Client: The target is a nuclear transport factor 2 family protein from Microbacterium.

Target sequence: MDEISRAANSAIEQLELELIVRDFITVLNEGSTRELHAFLADDIRYQPSAERTICGRSAVVSMIEDIKHTFEEWRTSMVSVAVTGDVVLAEQSLVLRLPGCRPHLVMGFASFRLESSRIAAWHQIHA

Starting minibinder: MSAWYRALARLLRRLGFDEDSPAFEVLREAAEMPDPERGQRRALRLFDAAMAMDPDELERRLRR

Folding the sequences together gives this model.
Amino acid sequence: MDEISRAANSAIEQLELELIVRDFITVLNEGSTRELHAFLADDIRYQPSAERTICGRSAVVSMIEDIKHTFEEWRTSMVSVAVTGDVVLAEQSLVLRLPGCRPHLVMGFASFRLESSRIAAWHQIHA
Amino acid sequence: MSAWYRALARLLRRLGFDEDSPAFEVLREAAEMPDPERGQRRALRLFDAAMAMDPDELERRLRR
């Protein structure tokens, strides 16, 4: 296998990882929570902070459902995205709005580790 | 009670907080603030903390 073929395969693999995460964010923003299951590993580890880990696909989807039921608006924009190995790193902007309130803007960063084209680890920080 | 209070109260119950807990006390205090925007910001900070740590850890921090 020559160097050009290895470089092309690596670039394609990185693009695939980025697209999976971008598609996940699109479904998170606009789709039903049922659609989220296909993006998540069965044993996903989600850290909404350094102090908390939520384990398992069903638990993560349930938390997302609770958030989406609470807020009238909850939308994430991917501002900058980079891929390193099997990890997608993202600078994000979040718009959230409680019932009867003005929208609130929050900045954040996330990492997503992919295994078998599914998110296996998700770490989130908000500012 | 405002709509945002009811929405966050439902969330806190689903996360496992008792209505007599410090988290609910903070939420009620936020809803009673004279400045509604300060109340909403405090409620959002409570939401962020409630997502960031389990109920027992949040309770310990709020009691300090």

Consultant: All structures and effects on binding here are computed predictions, not measurements.

Client: The first round is Ala3Arg + Phe47Trp. Binder Ala3 grazes target Pro99, and Phe47 rests against target Phe71 and Trp74. Would you keep this variant or drop it?

Consultant: Drop it; predicted binding suffers badly. Arg3 meets Pro99 and forms a salt bridge with target Glu72, while Trp47 keeps both aromatic partners. The larger ring may fit poorly, but the contacts don't explain the loss, and neither swap can be singled out.

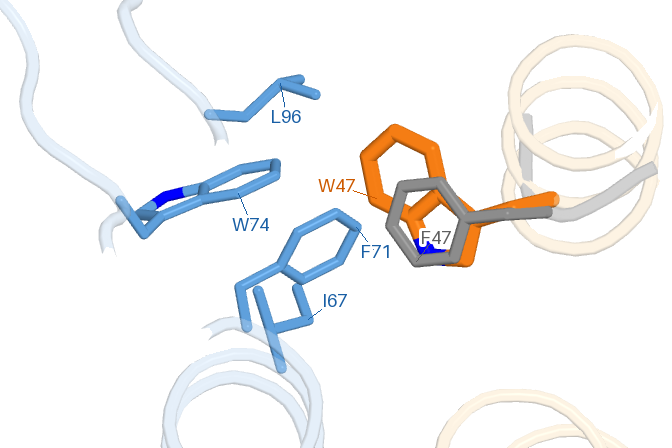
Phe47Trp beside target Ile67, Phe71, Trp74 and Leu96, with the old side chain gray, the new one orange and target residues blue. In every panel, a dashed line is a polar contact in that particular model; the discussion ignores those that don't recur across predictions.

Client: Is Ala3Pro, at that same light contact with target Pro99, an improvement on our template, the best design so far?

Consultant: No, it is predicted to be roughly equal. Proline sits more fully against Pro99, apparently adding little, and the starting design stays the template.

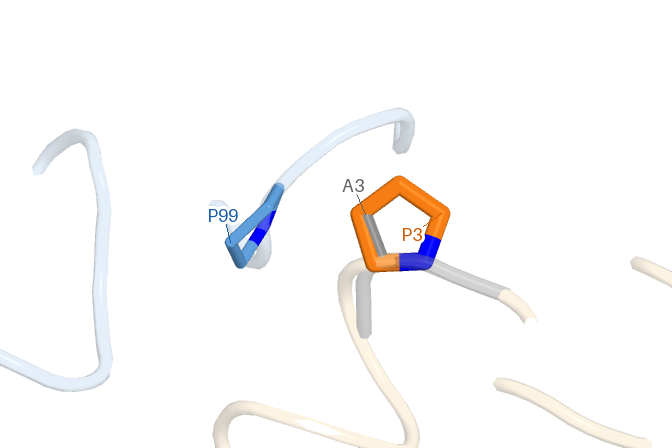
Ala3Pro beside target Pro99.

Client: Binder Arg14 lies against target Asp66 and forms a salt bridge with it. Is binding impaired by Arg14Glu?

Consultant: Yes, severely, in the prediction. Glu14 puts a negative charge next to Asp66, probably turning attraction into repulsion.

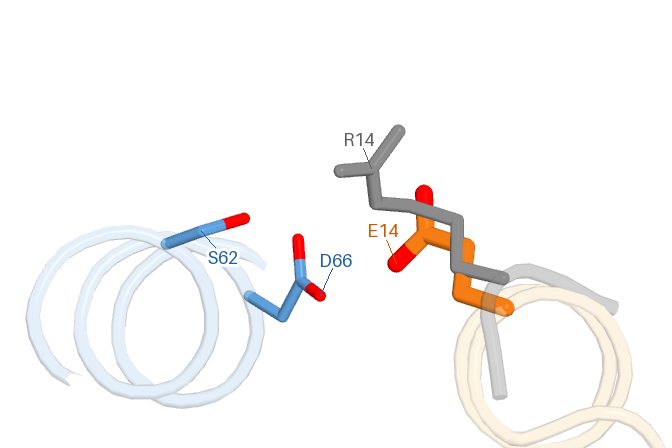
Arg14Glu with target Ser62 and Asp66.

Client: Binder Ala50 has a backbone hydrogen bond to target Arg52, and Arg61 pairs with target Glu51. How would Ala50Lys + Arg61Pro change engagement?

Consultant: It greatly weakens predicted engagement. The binder can't be placed reliably, so its new contacts are unknown. Proline removes a charge and may disrupt the fourth helix, while lysine may be repelled by Arg52; either could be responsible.

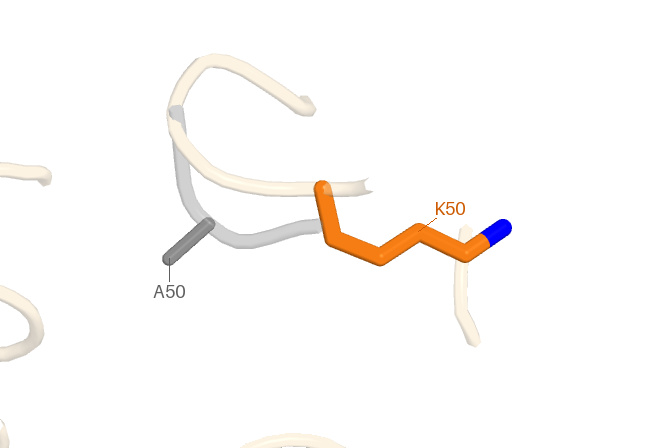
Close-up of the binder's Ala50Lys swap.

Client: Leu11, in the binder's first helix, touches target Asp66 and Thr70. How does Leu11Phe compare with the template in affinity?

Consultant: It is predicted to outperform the template, and replaces it. Phe11 keeps Asp66 and trades Thr70 for target Met63. The larger ring probably gains by reaching that nonpolar side chain on the target's helix.

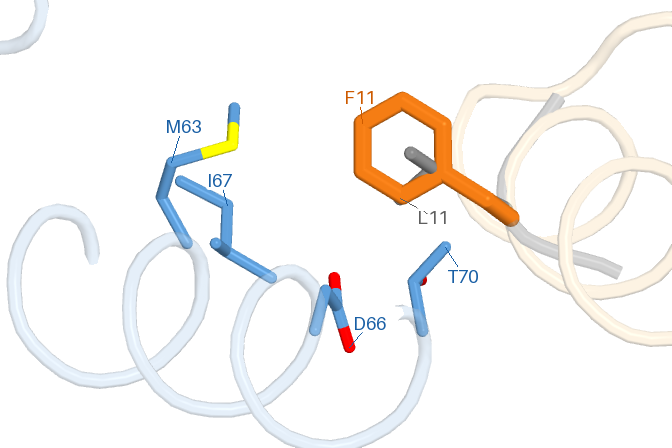
Leu11Phe with target Met63, Asp66, Ile67 and Thr70.

Client: Met53, in a binder loop, only brushes target Arg52. Would Met53Leu tighten or loosen the grip?

Consultant: Tighten it, by the prediction, so Leu53 joins Phe11 in the template. Leucine settles against target Glu51; its shorter, branched shape may fit this target loop better than flexible methionine.

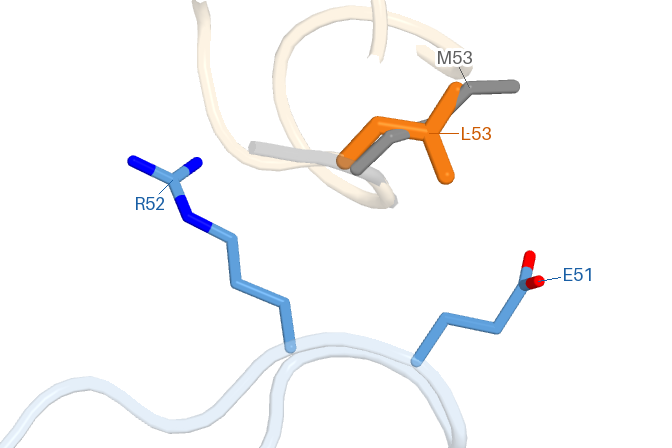
Met53Leu with target Glu51 and Arg52.

Client: Arg14Tyr replaces the binder's salt bridge partner for target Asp66. Keep it or drop it?

Consultant: Drop it; modelled binding suffers greatly. Tyr14 lies against target Met63 and Asp66, and hydrogen bonds to Ser62 and the Met63 backbone. These neutral contacts apparently cannot make up for the lost charge pair.

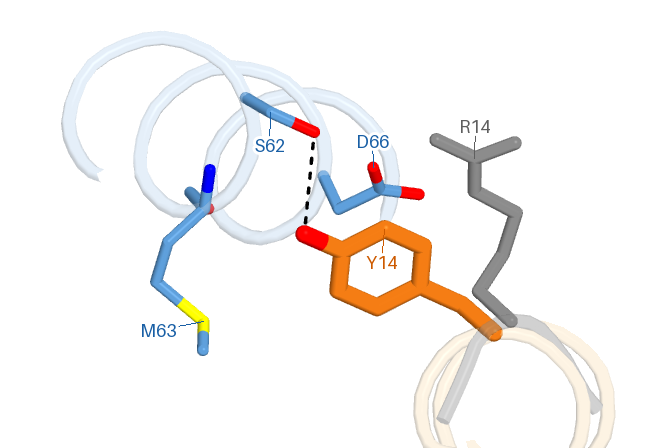
Arg14Tyr with target Ser62, Met63 and Asp66.

Client: Asp54, in the binder's loop, forms a salt bridge with target Arg52. Is Asp54Asn predicted to be an improvement?

Consultant: No, roughly equal, so Asp54 stays. Asn54 only skims target Glu51 and Arg52. This bridge seems dispensable, at least when a polar residue of similar size takes over.

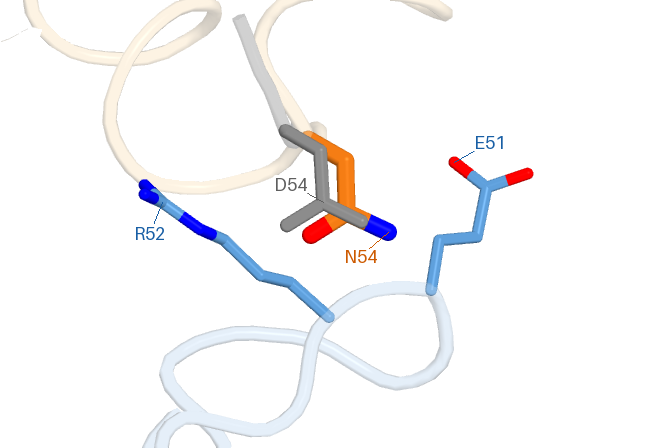
Asp54Asn with target Glu51 and Arg52.

Client: Met51, in the binder's third helix, touches target Met63 and Ile67 and has a backbone hydrogen bond to Arg52. Does Met51Val impair binding?

Consultant: No, predicted binding is preserved, though the template keeps Met51. Valine retains the backbone bond and touches target Pro48, while binder Phe11 and Phe47 pick up Ile67. Those neighbours may compensate for the shorter side chain.

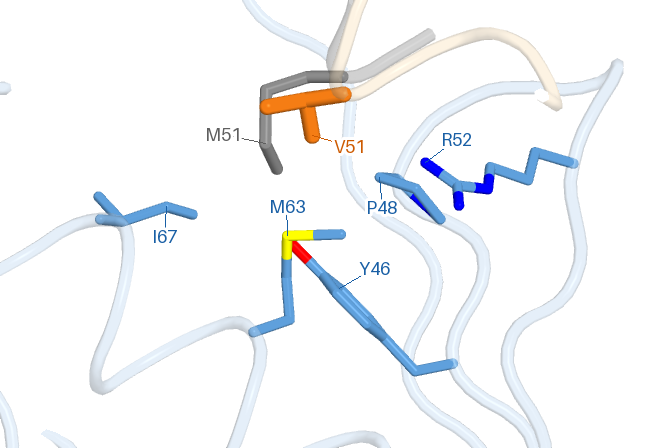
Met51Val with target Tyr46, Pro48, Arg52, Met63 and Ile67.

Client: Binder Phe47 sits against target Phe71 and Trp74. How would Phe47Ile change engagement?

Consultant: It sharply weakens computed engagement. Ile47 finds no lasting contact. Binder Phe11 gains target Ile67 and Thr70, but binder Ala7 loses Thr70 and Met51 loses target Met63. Isoleucine probably lacks the reach and flat face this aromatic patch needs.

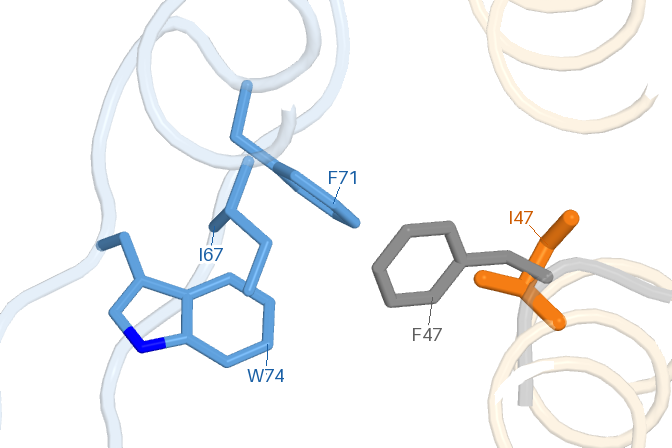
Phe47Ile with target Ile67, Phe71 and Trp74.

Client: Binder Ala43 has no stable target contact, while Asp54 pairs with target Arg52. How does Ala43Met + Asp54Pro compare with the template?

Consultant: Its predicted affinity falls far short. Met43 still has no partner, Pro54 merely grazes target Glu51 and Arg52, and binder Glu57 comes near the like-charged Glu51. Since asparagine is tolerated at 54, I suspect a distorted loop or crowding by Met43 more than the missing bridge.

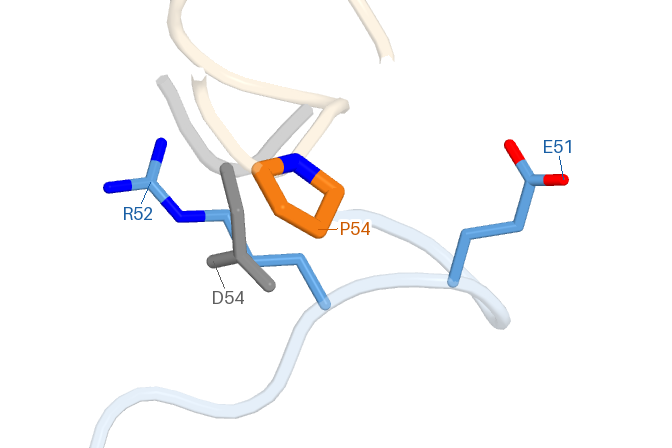
Asp54Pro with target Glu51 and Arg52.

Client: Arg10, in the binder's first helix, leans on target His69. Would Arg10His tighten or loosen the grip?

Consultant: Likely neither, by the prediction, so Arg10 stays. Histidine also rests on His69, suggesting that this contact doesn't require arginine's length or charge.

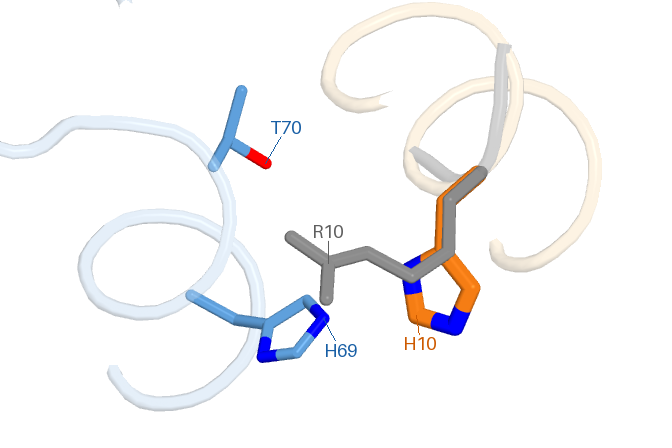
Arg10His with target His69 and Thr70.

Client: Leu44, in the binder's third helix, nestles among target Phe71, Leu96, Leu98 and His104. Would you keep Leu44Phe?

Consultant: Drop it; predicted binding suffers. Phe44 touches the same residues, so the contacts alone give no reason. Perhaps leucine already fills this largely nonpolar hollow, and a rigid ring fits less comfortably.

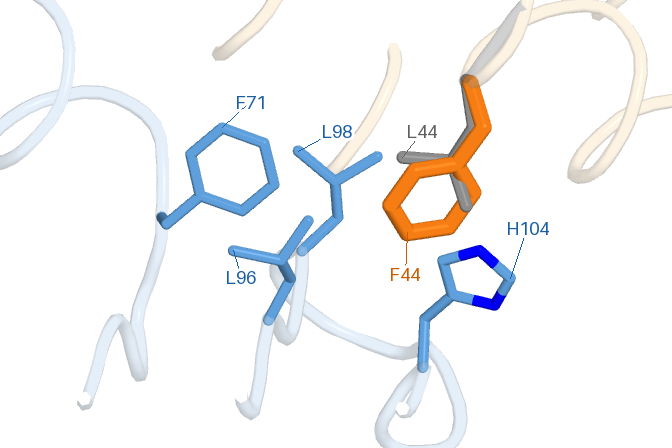
Leu44Phe with target Phe71, Leu96, Leu98 and His104.

Client: Binder Arg10 touches target His69, and Arg14 pairs with target Asp66. Is Arg10Tyr + Arg14Leu an improvement?

Consultant: No, it is predicted to be a large step backward, with no trustworthy placement of the binder. Losing the Asp66 bridge would fit the other results at 14, although Tyr10 may contribute too.

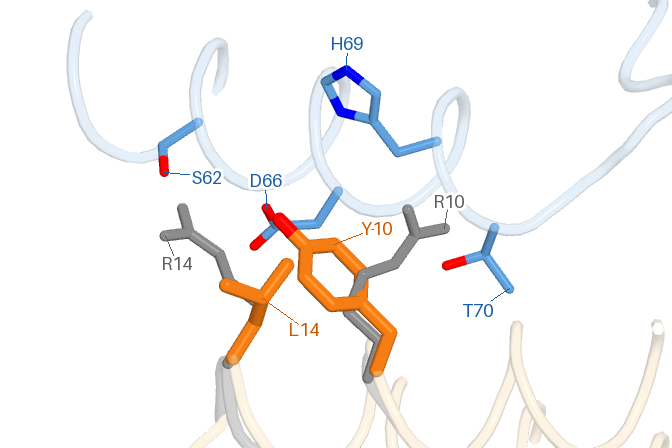
Arg10Tyr + Arg14Leu with target Ser62, Asp66, His69 and Thr70.

Client: Binder Ala50 and Asp54 both hold target Arg52, by a backbone hydrogen bond and a salt bridge respectively. Is binding impaired by Ala50Ile + Asp54Leu?

Consultant: Yes, predicted binding is heavily impaired. Ile50 hardly reaches Arg52, Leu54 makes no consistent contact, and binder Met51 also loses its backbone bond to Arg52. Bulk at 50 may push the backbones apart, but the two swaps can't be separated here.

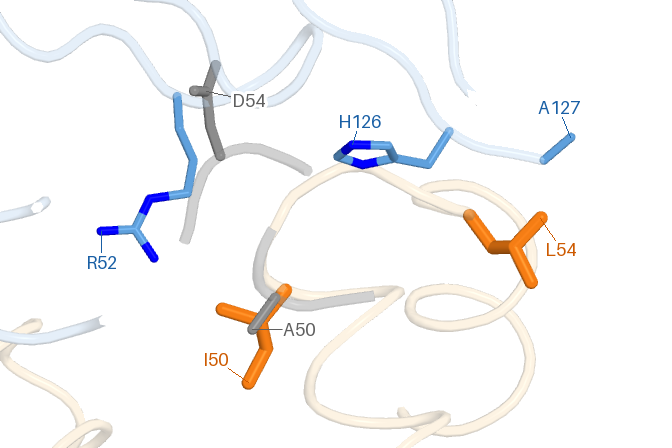
Ala50Ile + Asp54Leu, with the old binder laid onto the new pose, near target Arg52, His126 and Ala127.

Client: Leu15, in the binder's first helix, has no regular target partner; Met51 touches target Met63 and Ile67 and bonds to Arg52. How would Leu15Gln + Met51Val change engagement?

Consultant: It strengthens predicted engagement, and both swaps enter the template. Gln15 hydrogen bonds to target Asp66, while Val51 meets target Pro48 and keeps its backbone bond. Binder Phe47 gains Ile67, and Leu53 adds a backbone bond to Arg52. Since Met51Val alone changes little, glutamine's polar contact probably supplies the gain, possibly helped by valine.

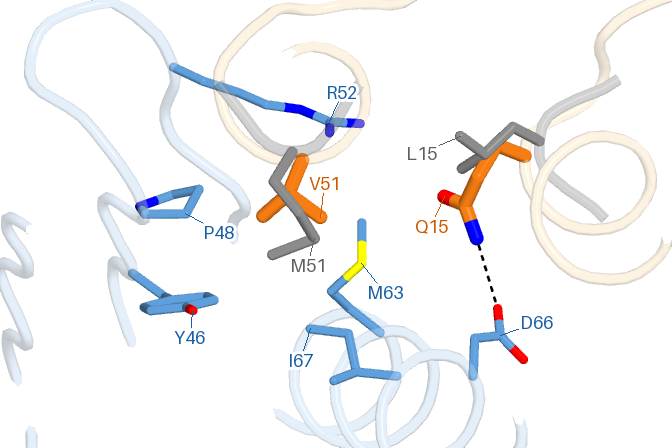
Leu15Gln + Met51Val with target Pro48, Arg52, Met63, Asp66 and Ile67.

Client: Arg61, in the binder's fourth helix, forms a salt bridge with target Glu51. How does Arg61Lys compare in affinity?

Consultant: It is predicted to match the template closely, so Arg61 stays. Lysine keeps the bridge, suggesting that either positive side chain serves.

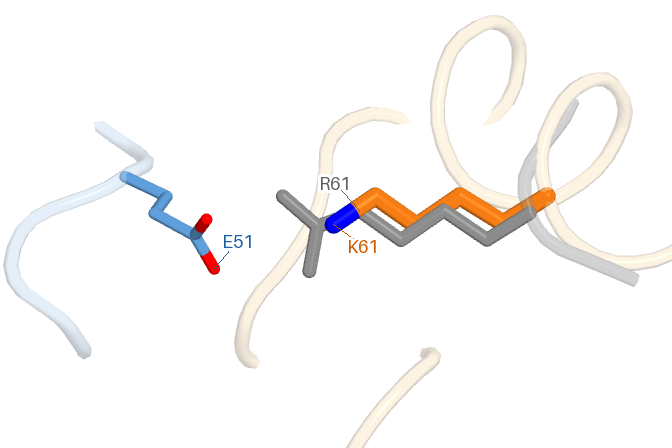
Arg61Lys beside target Glu51.

Client: Which design comes out best overall?

Consultant: The one carrying Leu11Phe + Leu15Gln + Met51Val + Met53Leu. It is predicted to bind far better than the start, with a confidently modelled interface.

Final sequence: MSAWYRALARFLRRQGFDEDSPAFEVLREAAEMPDPERGQRRALRLFDAAVALDPDELERRLRR

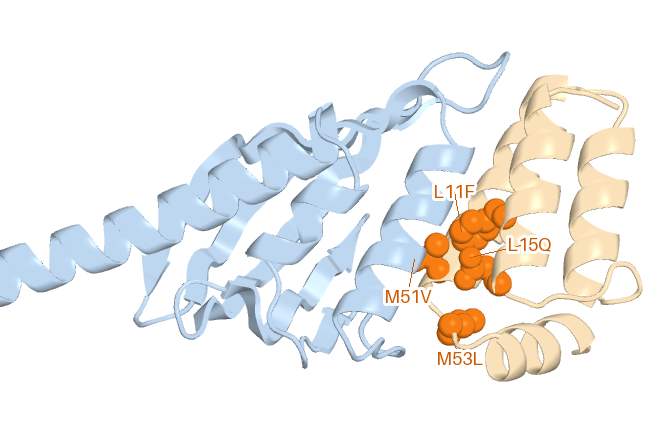
The whole final complex, with the target pale blue, the binder pale orange and side chains that differ from the start as orange spheres.

Client: What does this target want from a binder?

Consultant: The predictions favor nonpolar side chains of well-matched size at the center: binder Leu44 against target Phe71, Leu96, Leu98 and His104, Phe47 against target Ile67 and Phe71, and Phe11 reaching target Met63. Binder Trp4, Ala7 and Leu8 extend this surface around target Thr70 and Leu98, though no swap tests them.

At target Asp66, they favor a positive partner, binder Arg14, with Gln15 offering a hydrogen bond alongside. Along the target loop from Pro48 to Arg52, they favor backbone hydrogen bonds from binder positions 50 to 53, with alanine at 50 and 52, valine or methionine at 51 and leucine at 53. The binder has some freedom elsewhere, tolerating proline at 3, histidine at 10, asparagine at 54 and lysine at 61.

They argue against removing the positive charge at 14, or placing isoleucine at 47 or phenylalanine at 44. Tryptophan at 47, bulk at 50 and proline at 54 or 61 are also suspect, though each appears only alongside another swap.